Designing an antibody against a secreted Stenotrophomonas protein

A tyrosine on a beta strand, with arginines nearby, marks the antibody's site on this secreted protein from Stenotrophomonas. Elsewhere, the site's strands mix aspartates with nonpolar side chains. All structures and binding outcomes here are computed, and none is measured.

Target sequence: MIKPIAATLLLSFASLSAHAASTWRCDYIYEGDIADSHYVEANSQSQAMQRTREWAAGQNFLIDRFLGCRPA

Starting antibody Fv: VH: EVQLVESGGGLVQPGGSLRLSCAASGFTISDYYMHWVRQAPGKGLEWVASIDPKDGIKSYADSVKGRFTISADTSKNTAYLQMNSLRAEDTAVYYCARERNSPTDDDYSDGFDYWGQGTLVTVSS VL: DIQMTQSPSSLSASVGDRVTITCRASQSDPFLEVAWYQQKPGKAPKLLIYSDDKLQSGVPSRFSGSRSGTDFTLTISSLQPEDFATYYCQQYGWAFRFTFGQGTKVELK

Predicted structure:
């Protein structure tokens, strides 16, 4: 089953001082047409995306696009 | 009426190549995810690769990444597995299978509901 | 990667017995779903159960599936002669991967 992660934008008043990271799953495309996922600790979608890009750079590849990131 | 027929298996030396075909009938492959699953003699099932023929997006098991290429030709209603740099541990019966690719409210999959009968690949010196 | 640990690896049973096979995922994931397959020697696998507990069309109602957390179960309520086979669980939905358990061979006692 290969389905993209759908992100829903919600306004949240969650405390920013609660920086406990949670596990996020980011789905991405690389090498033009190969899908894969990376699990990363993060406190937001944007941080999950950034940490996933940093991980990919450390593995010597570039992510072509994200399909989505959300809590796992 | 639904059928999947694998072909292209055979005997090949280590380092060699083979191209497997999975000819589908009774359904349109662009409505499904297509999968390759292998089974070494006397062993369990191992997933190899998957493709969405509609947009060409693929995934691979780590054991075959960089050596195998899955593809689909919707005009021929056929999926393919190009296997390069073959090793003895690639010896197996190779099955193709389908998985429904229909959006639903519950995101459930139908599993791999139809399988071919397999084609044997033997990698031996 | 997520591992699917299937148990037992084999079992012996008589016609009419209730048979239970379990499969445990190595971690929890909200997208994790499990299917169950039956395979007889020299044949392709056959789908029995999908989405943890949904019976595939044409499969006898003596087969059922269930889930409790990361534990998944296939049950055959009254074993029939045609049910002696090897059974596999399969996860799908984790990281674009499709991991099979190691299999359970159900043999005539």
């Amino acid at each position: 089953m290969i389905k993209p992660i759908a992100a829903t934008l919600l306004l949240s008043f969650a405390s920013l001082s609660a920086h406990a990271a949670s596990t996020w799953r980011c789905d991405y495309i690389y090498e033009g047409d190969i899908a894969d996922s990376h699990y990363v600790e993060a406190n937001s979608q944007s941080q999950a995306m950034q940490r996933t890009r940093e991980w990919a750079a450390g593995q010597n590849f570039l992510i072509d696009r994200f399909l989505g990131c959300r809590p796992a | 009426e639904v059928q999947l027929v694998e072909s292209g298996g055979g005997l090949v030396q280590p380092g060699g190549s083979l191209r497997l075909s999975c000819a589908a009938s009774g359904f349109t492959i662009s409505d499904y995810y297509m999968h390759w699953v292998r089974q070494a003699p006397g062993k369990g099932l191992e997933w190899v690769a998957s493709i969405d023929p509609k947009d060409g997006i693929k995934s691979y098991a780590d054991s075959v990444k960089g050596r195998f290429t899955i593809s689909a030709d919707t005009s021929k209603n056929t999926a393919y597995l190009q296997m390069n740099s073959l090793r003895a541990e690639d010896t197996a019966v190779y099955y193709c299978a389908r998985e429904r690719n229909s959006p639903t409210d519950d995101d459930y999959s139908d599993g791999f509901d139809y399988w071919g009968q397999g084609t044997l690949v033997t990698v031996s010196s | 990667d997520i591992q699917m640990t299937q148990s037992p690896s084999s079992l012996s049973a008589s016609v009419g017995d209730r048979v239970t096979i379990t499969c445990r995922a190595s971690q929890s994931d909200p997208f994790l779903e499990v299917a169950w397959y039956q395979q007889k020697p020299g044949k392709a696998p056959k789908l029995l159960i999908y989405s943890d507990d949904k019976l595939q069309s044409g499969v006898p109602s003596r087969f059922s599936g269930s889930r409790s957390g990361t534990d998944f179960t296939l049950t055959i309520s009254s074993l029939q002669p045609e049910d002696f086979a090897t059974y596999y669980c399969q996860q799908y939905g984790w990281a674009f991967r499709f991991t099979f358990g190691q299999g359970t061979k159900v043999e005539l006692k």

Antibody residues are marked HC (heavy chain) or LC (light chain) and numbered sequentially along each chain; unmarked residues belong to the target. Each design is made from the parent, the best design so far.

Design 1. Is the variant with HC Y to D at position 108 predicted to be a stronger binder than the parent? Result: Yes, stronger in the model. This CDR-H3 tyrosine only grazes target K3, and the aspartate makes no lasting contact, so the contacts do not explain the gain. The replacement is carried forward.

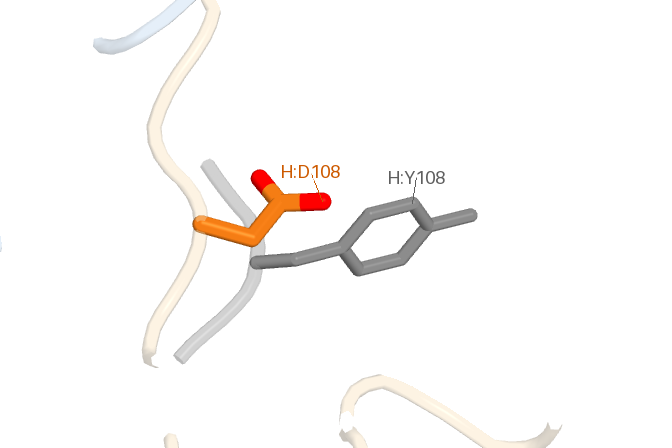
HC Y to D at position 108, with the old side chain gray and the new one orange; target residues, blue in close-ups, are too distant to appear here. Dashes in these pictures mark polar contacts in a single prediction; the discussion ignores those that don't recur across predictions.

Design 2. Do HC K to E at position 58 and D to L at 106, with LC A to G at 95 and F to Y at 98, compromise predicted recognition of the target? Result: Yes, severely. In the parent, HC K58 in CDR-H2 forms a salt bridge with D33, which glutamate would probably repel. LC F98 rests against M1, LC A95 only skims the site, and HC D106 has no stable contact. The variant cannot be placed reliably, and no single replacement can be blamed.

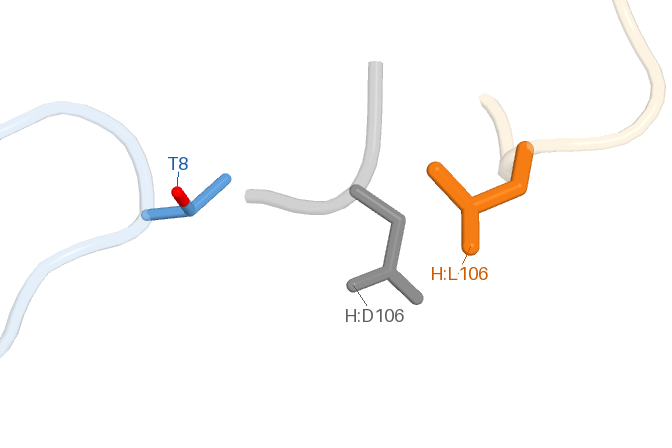
HC D to L at position 106, overlaid on the parent's pose near target T8.

Design 3. Is the variant with HC K to I at position 58 expected to bind less or more avidly than the parent? Result: Far less avidly, by prediction. The lysine's backbone hydrogen-bonds to the backbones of D33 and A35, while its side chain pairs with the charge of D33. With isoleucine, no dependable pose emerges. Losing the charge probably matters, and branching near the backbone may add a poor fit.

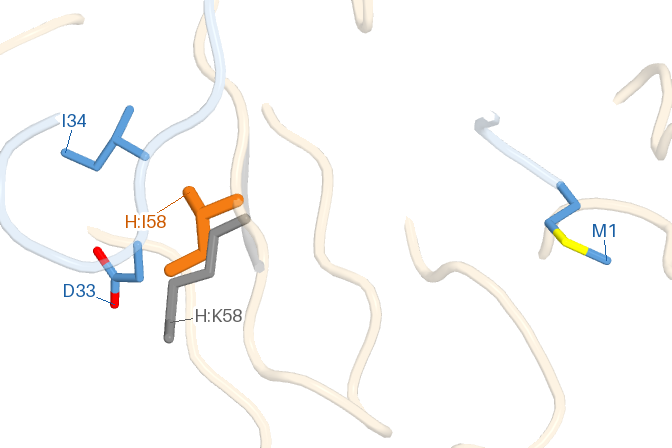
HC K to I at position 58, with target M1, D33 and I34.

Design 4. Would LC F to M at position 96 give a better predicted binder than the parent? Result: No, a worse one. This CDR-L3 phenylalanine covers M1, I2, D27, A35 and D36, whereas methionine keeps only I2. The antibody shifts, bringing HC D62 near the like-charged D36 and breaking the salt bridge from LC D29 to R70. A flexible side chain may hold the patch at D27, A35 and D36 less well.

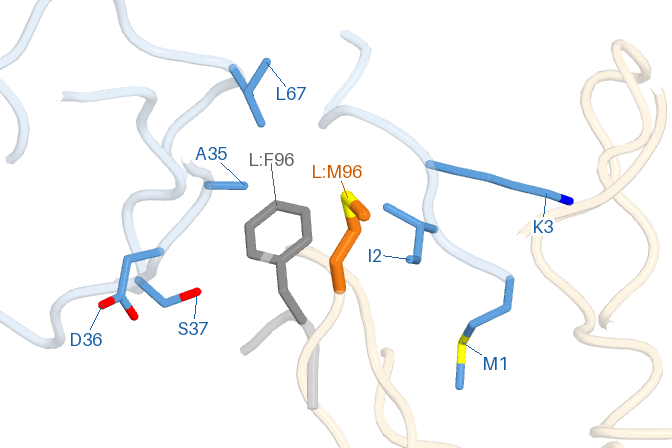
LC F to M at position 96, with target residues including I2, A35 and D36.

Design 5. Indicate whether HC K to N at position 58 and D to F at 105, with LC F to Y at 31 and W to E at 94, raise, lower or preserve predicted binding. Result: They lower it sharply. Asparagine cannot keep the salt bridge from HC K58 to D33, and glutamate removes the LC W94 ring that lies against Y39. In the parent, LC F31 meets R70, while HC D105 has no regular partner. The new pose is too uncertain to interpret, and the effects cannot be separated.

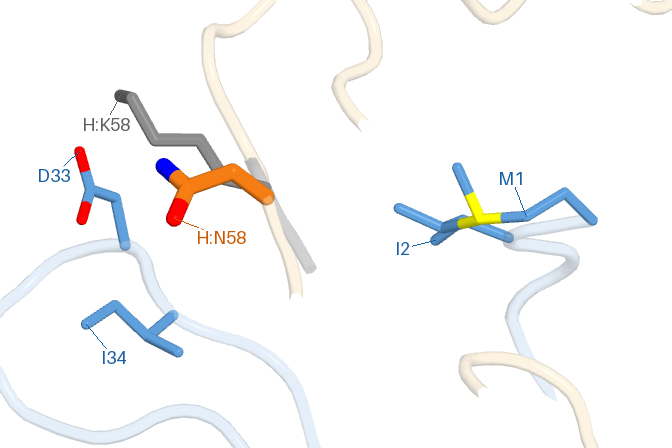
HC K to N at position 58, with target M1, I2, D33 and I34.

Design 6. Is the variant with HC K to L at position 58 a stronger predicted binder than the parent? Result: No, weaker. Leucine keeps the backbone hydrogen bonds to D33 and A35 and lies against D33 and I34, but the salt bridge is gone. HC I57 also loses D33, and LC F98 loses M1. Leucine costs less than isoleucine, yet backbone pairing and nonpolar contact apparently cannot substitute for the charge.

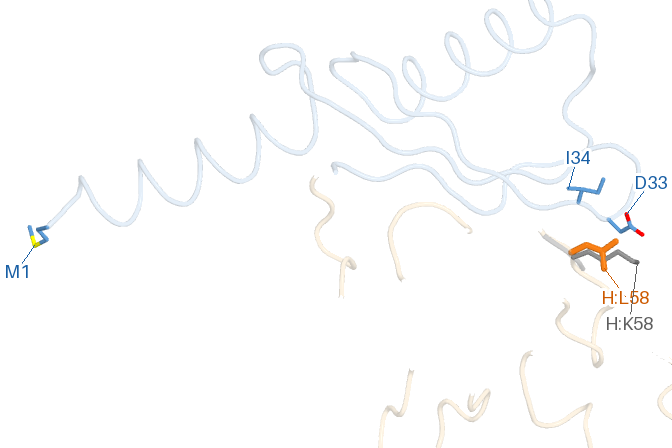
HC K to L at position 58, with target M1, D33 and I34.

Design 7. Do HC Y to L at position 33 and I to F at 51, with LC G to W at 93 and F to L at 96, compromise modelled recognition? Result: Yes, greatly. HC Y33 hydrogen-bonds to the backbone of M1 and I2, HC I51 brushes M1, and LC F96 covers the patch around A35; none of their replacements stays in contact. LC W93 leans on R25 instead of making glycine's backbone hydrogen bond. The antibody moves and loses hydrogen bonds to Y39, so several losses may contribute.

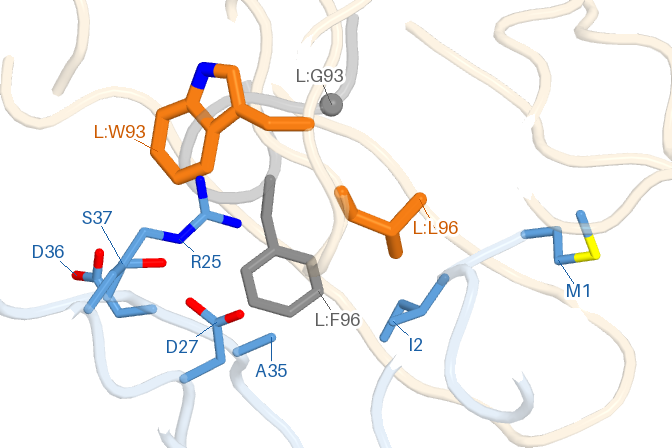
LC F to L at position 96 and G to W at 93, with target residues including R25, D27, A35 and D36.

Design 8. With HC S to D at position 50 and G to N at 56, plus LC D to K at 29 and R to K at 97, is the antibody predicted to bind less or more avidly? Result: Much less avidly in the model. The parent's LC D29 forms salt bridges with R25 and R70, and LC R97 with D36; HC S50 touches M1, and HC G56 just reaches D33. A lysine facing those arginines is a plausible liability, but it is not tested alone and no trustworthy pose is found.

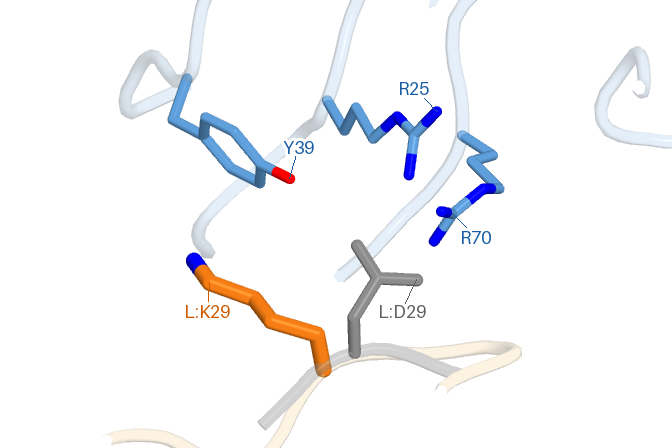
LC D to K at position 29, overlaid on the parent's pose with target R25, Y39 and R70.

Design 9. Would ordering LC D to Y at position 29 be expected to give a better binder? Result: No, a worse one. The CDR-L1 aspartate pairs with R25 and R70 and hydrogen-bonds to Y39. Tyrosine offers only a hydrogen bond to R25, and LC W94 loses its hydrogen bond to Y39. This positive corner of the target appears to prefer a small, negative partner.

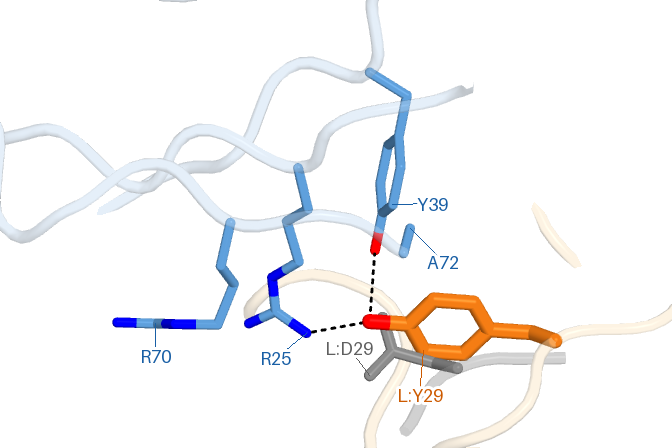
LC D to Y at position 29, with target R25, Y39, R70 and A72.

Design 10. Indicate whether HC S to T at position 109 raises, lowers or preserves computed binding. Result: It lowers it. Neither side chain at this CDR-H3 position consistently touches the target. The added methyl group might disturb the loop, but the contacts offer no explanation.

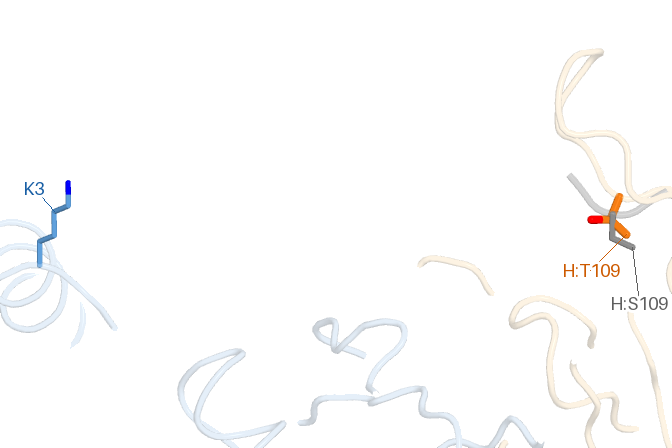
HC S to T at position 109, with target K3.

Design 11. Is the variant with LC F to I at position 96 a stronger modelled binder than the parent? Result: No, about equivalent, and the parent is kept. Isoleucine gives up M1 and I2 but, unlike methionine, still covers D27, A35 and D36. The antibody shifts, losing hydrogen bonds from LC G93 to R25 and LC W94 to Y39 without evident net cost. Covering this patch seems to matter more than having an aromatic ring.

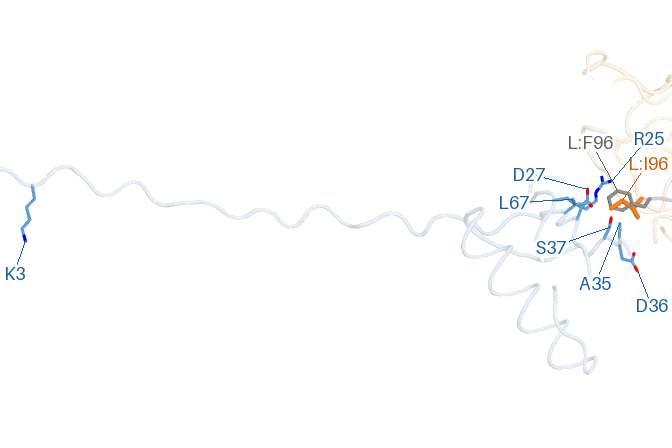
LC F to I at position 96, with target residues including D27, A35, D36 and L67.

Design 12. Does HC S to T at position 102, with LC P to I at 30, F to Y at 31 and A to N at 95, compromise predicted recognition? Result: No, recognition improves. LC I30 keeps proline's contact with A72 and adds a backbone-to-backbone hydrogen bond, perhaps because it has the amide hydrogen that proline lacks. Where alanine only skims the surface, LC N95 rests against R25 and makes a backbone hydrogen bond to S37. LC Y31 still meets R70, and HC T102, like serine, has no lasting contact. Target Y39 trades LC W94 for packing against LC I2, LC Q27 and LC D29. The credit cannot be divided, and all four replacements are carried forward.

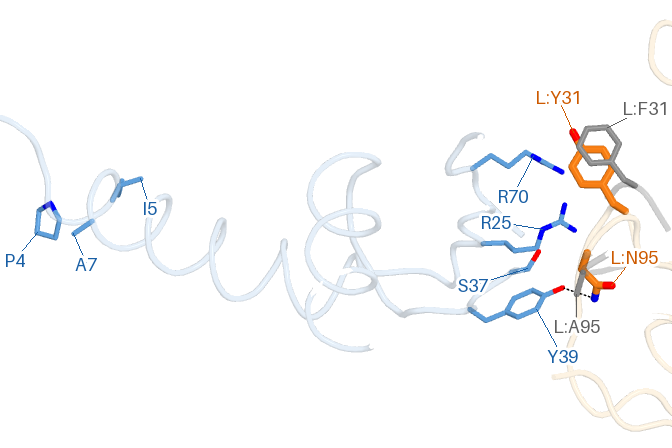
LC A to N at position 95 and F to Y at 31, with target residues including R25, S37, Y39 and R70.

Design 13. Is the variant with LC G to W at position 93 expected to bind less or more avidly than the new parent? Result: Less avidly, by prediction. Glycine's backbone hydrogen bond to R25 disappears. The tryptophan settles against K3 and LC F96 picks up M1, but these contacts do not compensate. The bulk may keep CDR-L3 from sitting closely against R25.

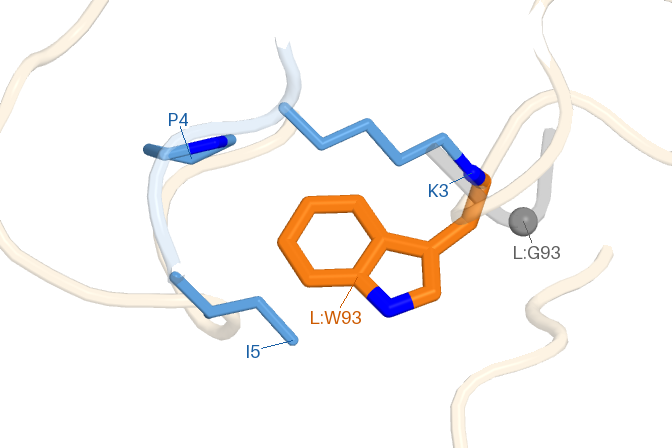
LC G to W at position 93, with the parent overlaid on the new pose beside target K3, P4 and I5.

Design 14. Would HC I to D at position 57, with LC Y to G at 31, G to Y at 93 and N to Q at 95, give a better predicted binder? Result: No, a far worse one. HC I57 lies against I29 and D33, where aspartate would swap nonpolar contact for likely repulsion. The LC replacements remove the ring beside R70 and enlarge residues that engage R25 and S37. Any of these could contribute, and no convincing pose is found.

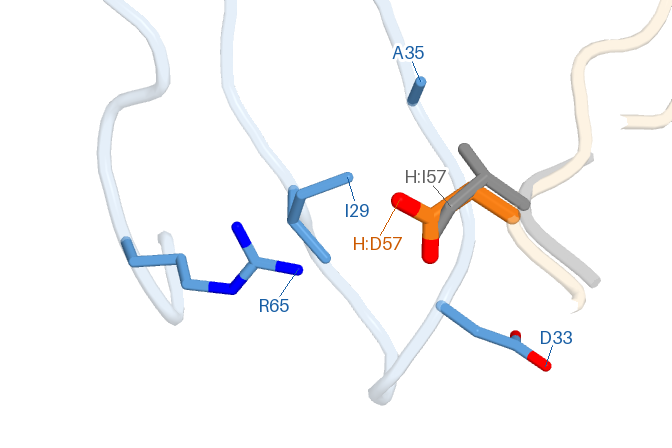
HC I to D at position 57, with target I29, D33, A35 and R65.

Design 15. Indicate whether HC K to H at position 58, with LC D to N at 29, F to Y at 96 and R to K at 97, raises, lowers or preserves predicted binding. Result: It lowers it greatly. These replacements look conservative, yet they alter the salt-bridge partners of D33, R25 and D36 and add a hydroxyl to the ring covering A35 and L67. Histidine is mostly neutral and asparagine is uncharged, so lost charge pairing is plausible. The pose is unresolved, and the cause remains open.

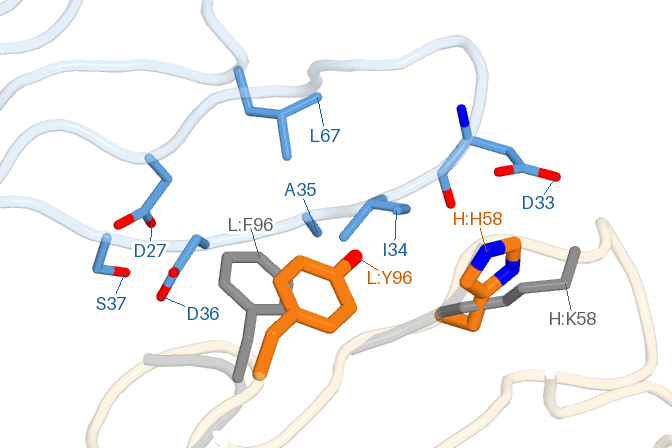
LC F to Y at position 96 and HC K to H at 58, overlaid on the parent's pose with target residues including D27, D33, A35 and D36.

The best design overall is design 12, which is predicted to bind better than the start, with moderate confidence in its interface. It carries HC T102, HC D108, LC I30, LC Y31 and LC N95.

Final sequence: VH: EVQLVESGGGLVQPGGSLRLSCAASGFTISDYYMHWVRQAPGKGLEWVASIDPKDGIKSYADSVKGRFTISADTSKNTAYLQMNSLRAEDTAVYYCARERNTPTDDDDSDGFDYWGQGTLVTVSS VL: DIQMTQSPSSLSASVGDRVTITCRASQSDIYLEVAWYQQKPGKAPKLLIYSDDKLQSGVPSRFSGSRSGTDFTLTISSLQPEDFATYYCQQYGWNFRFTFGQGTKVELK

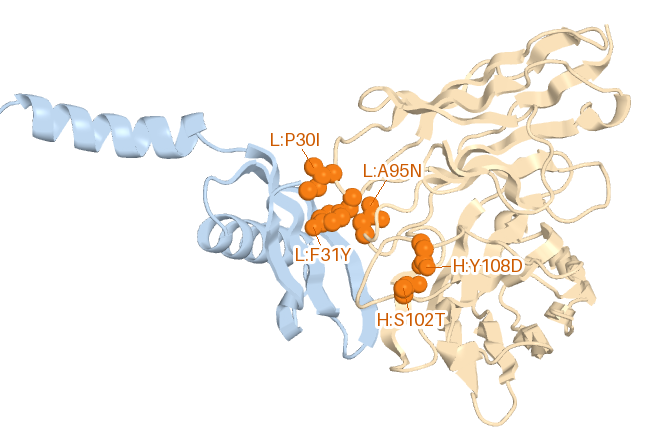
The final complex, with the target pale blue, the antibody pale orange and side chains that differ from the start as orange spheres.

The predictions favor a binder that matches this target's charges locally. On the acidic side, they favor lysine at HC 58, pairing with D33 through both backbone and side chain. Nonpolar HC I57 and aromatic HC Y60 cover I29 and I34, while positive HC K65 and LC R97 meet D36, though none of these is tested alone. On the basic side, they favor aspartate at LC 29, facing R25 and Y39.

For fit, the predictions favor phenylalanine or isoleucine at LC 96 over D27, A35 and D36, and glycine at LC 93. LC I30, LC Y31 and LC N95 are supported as a group, alongside HC T102, and add backbone hydrogen bonds to A72 and S37. The predictions argue against removing the charge at HC 58 or LC 29, adding bulk at LC 93, or placing methionine at LC 96. Even without steady target contact, CDR-H3 matters: the model prefers aspartate to tyrosine at HC 108, and serine to threonine at HC 109.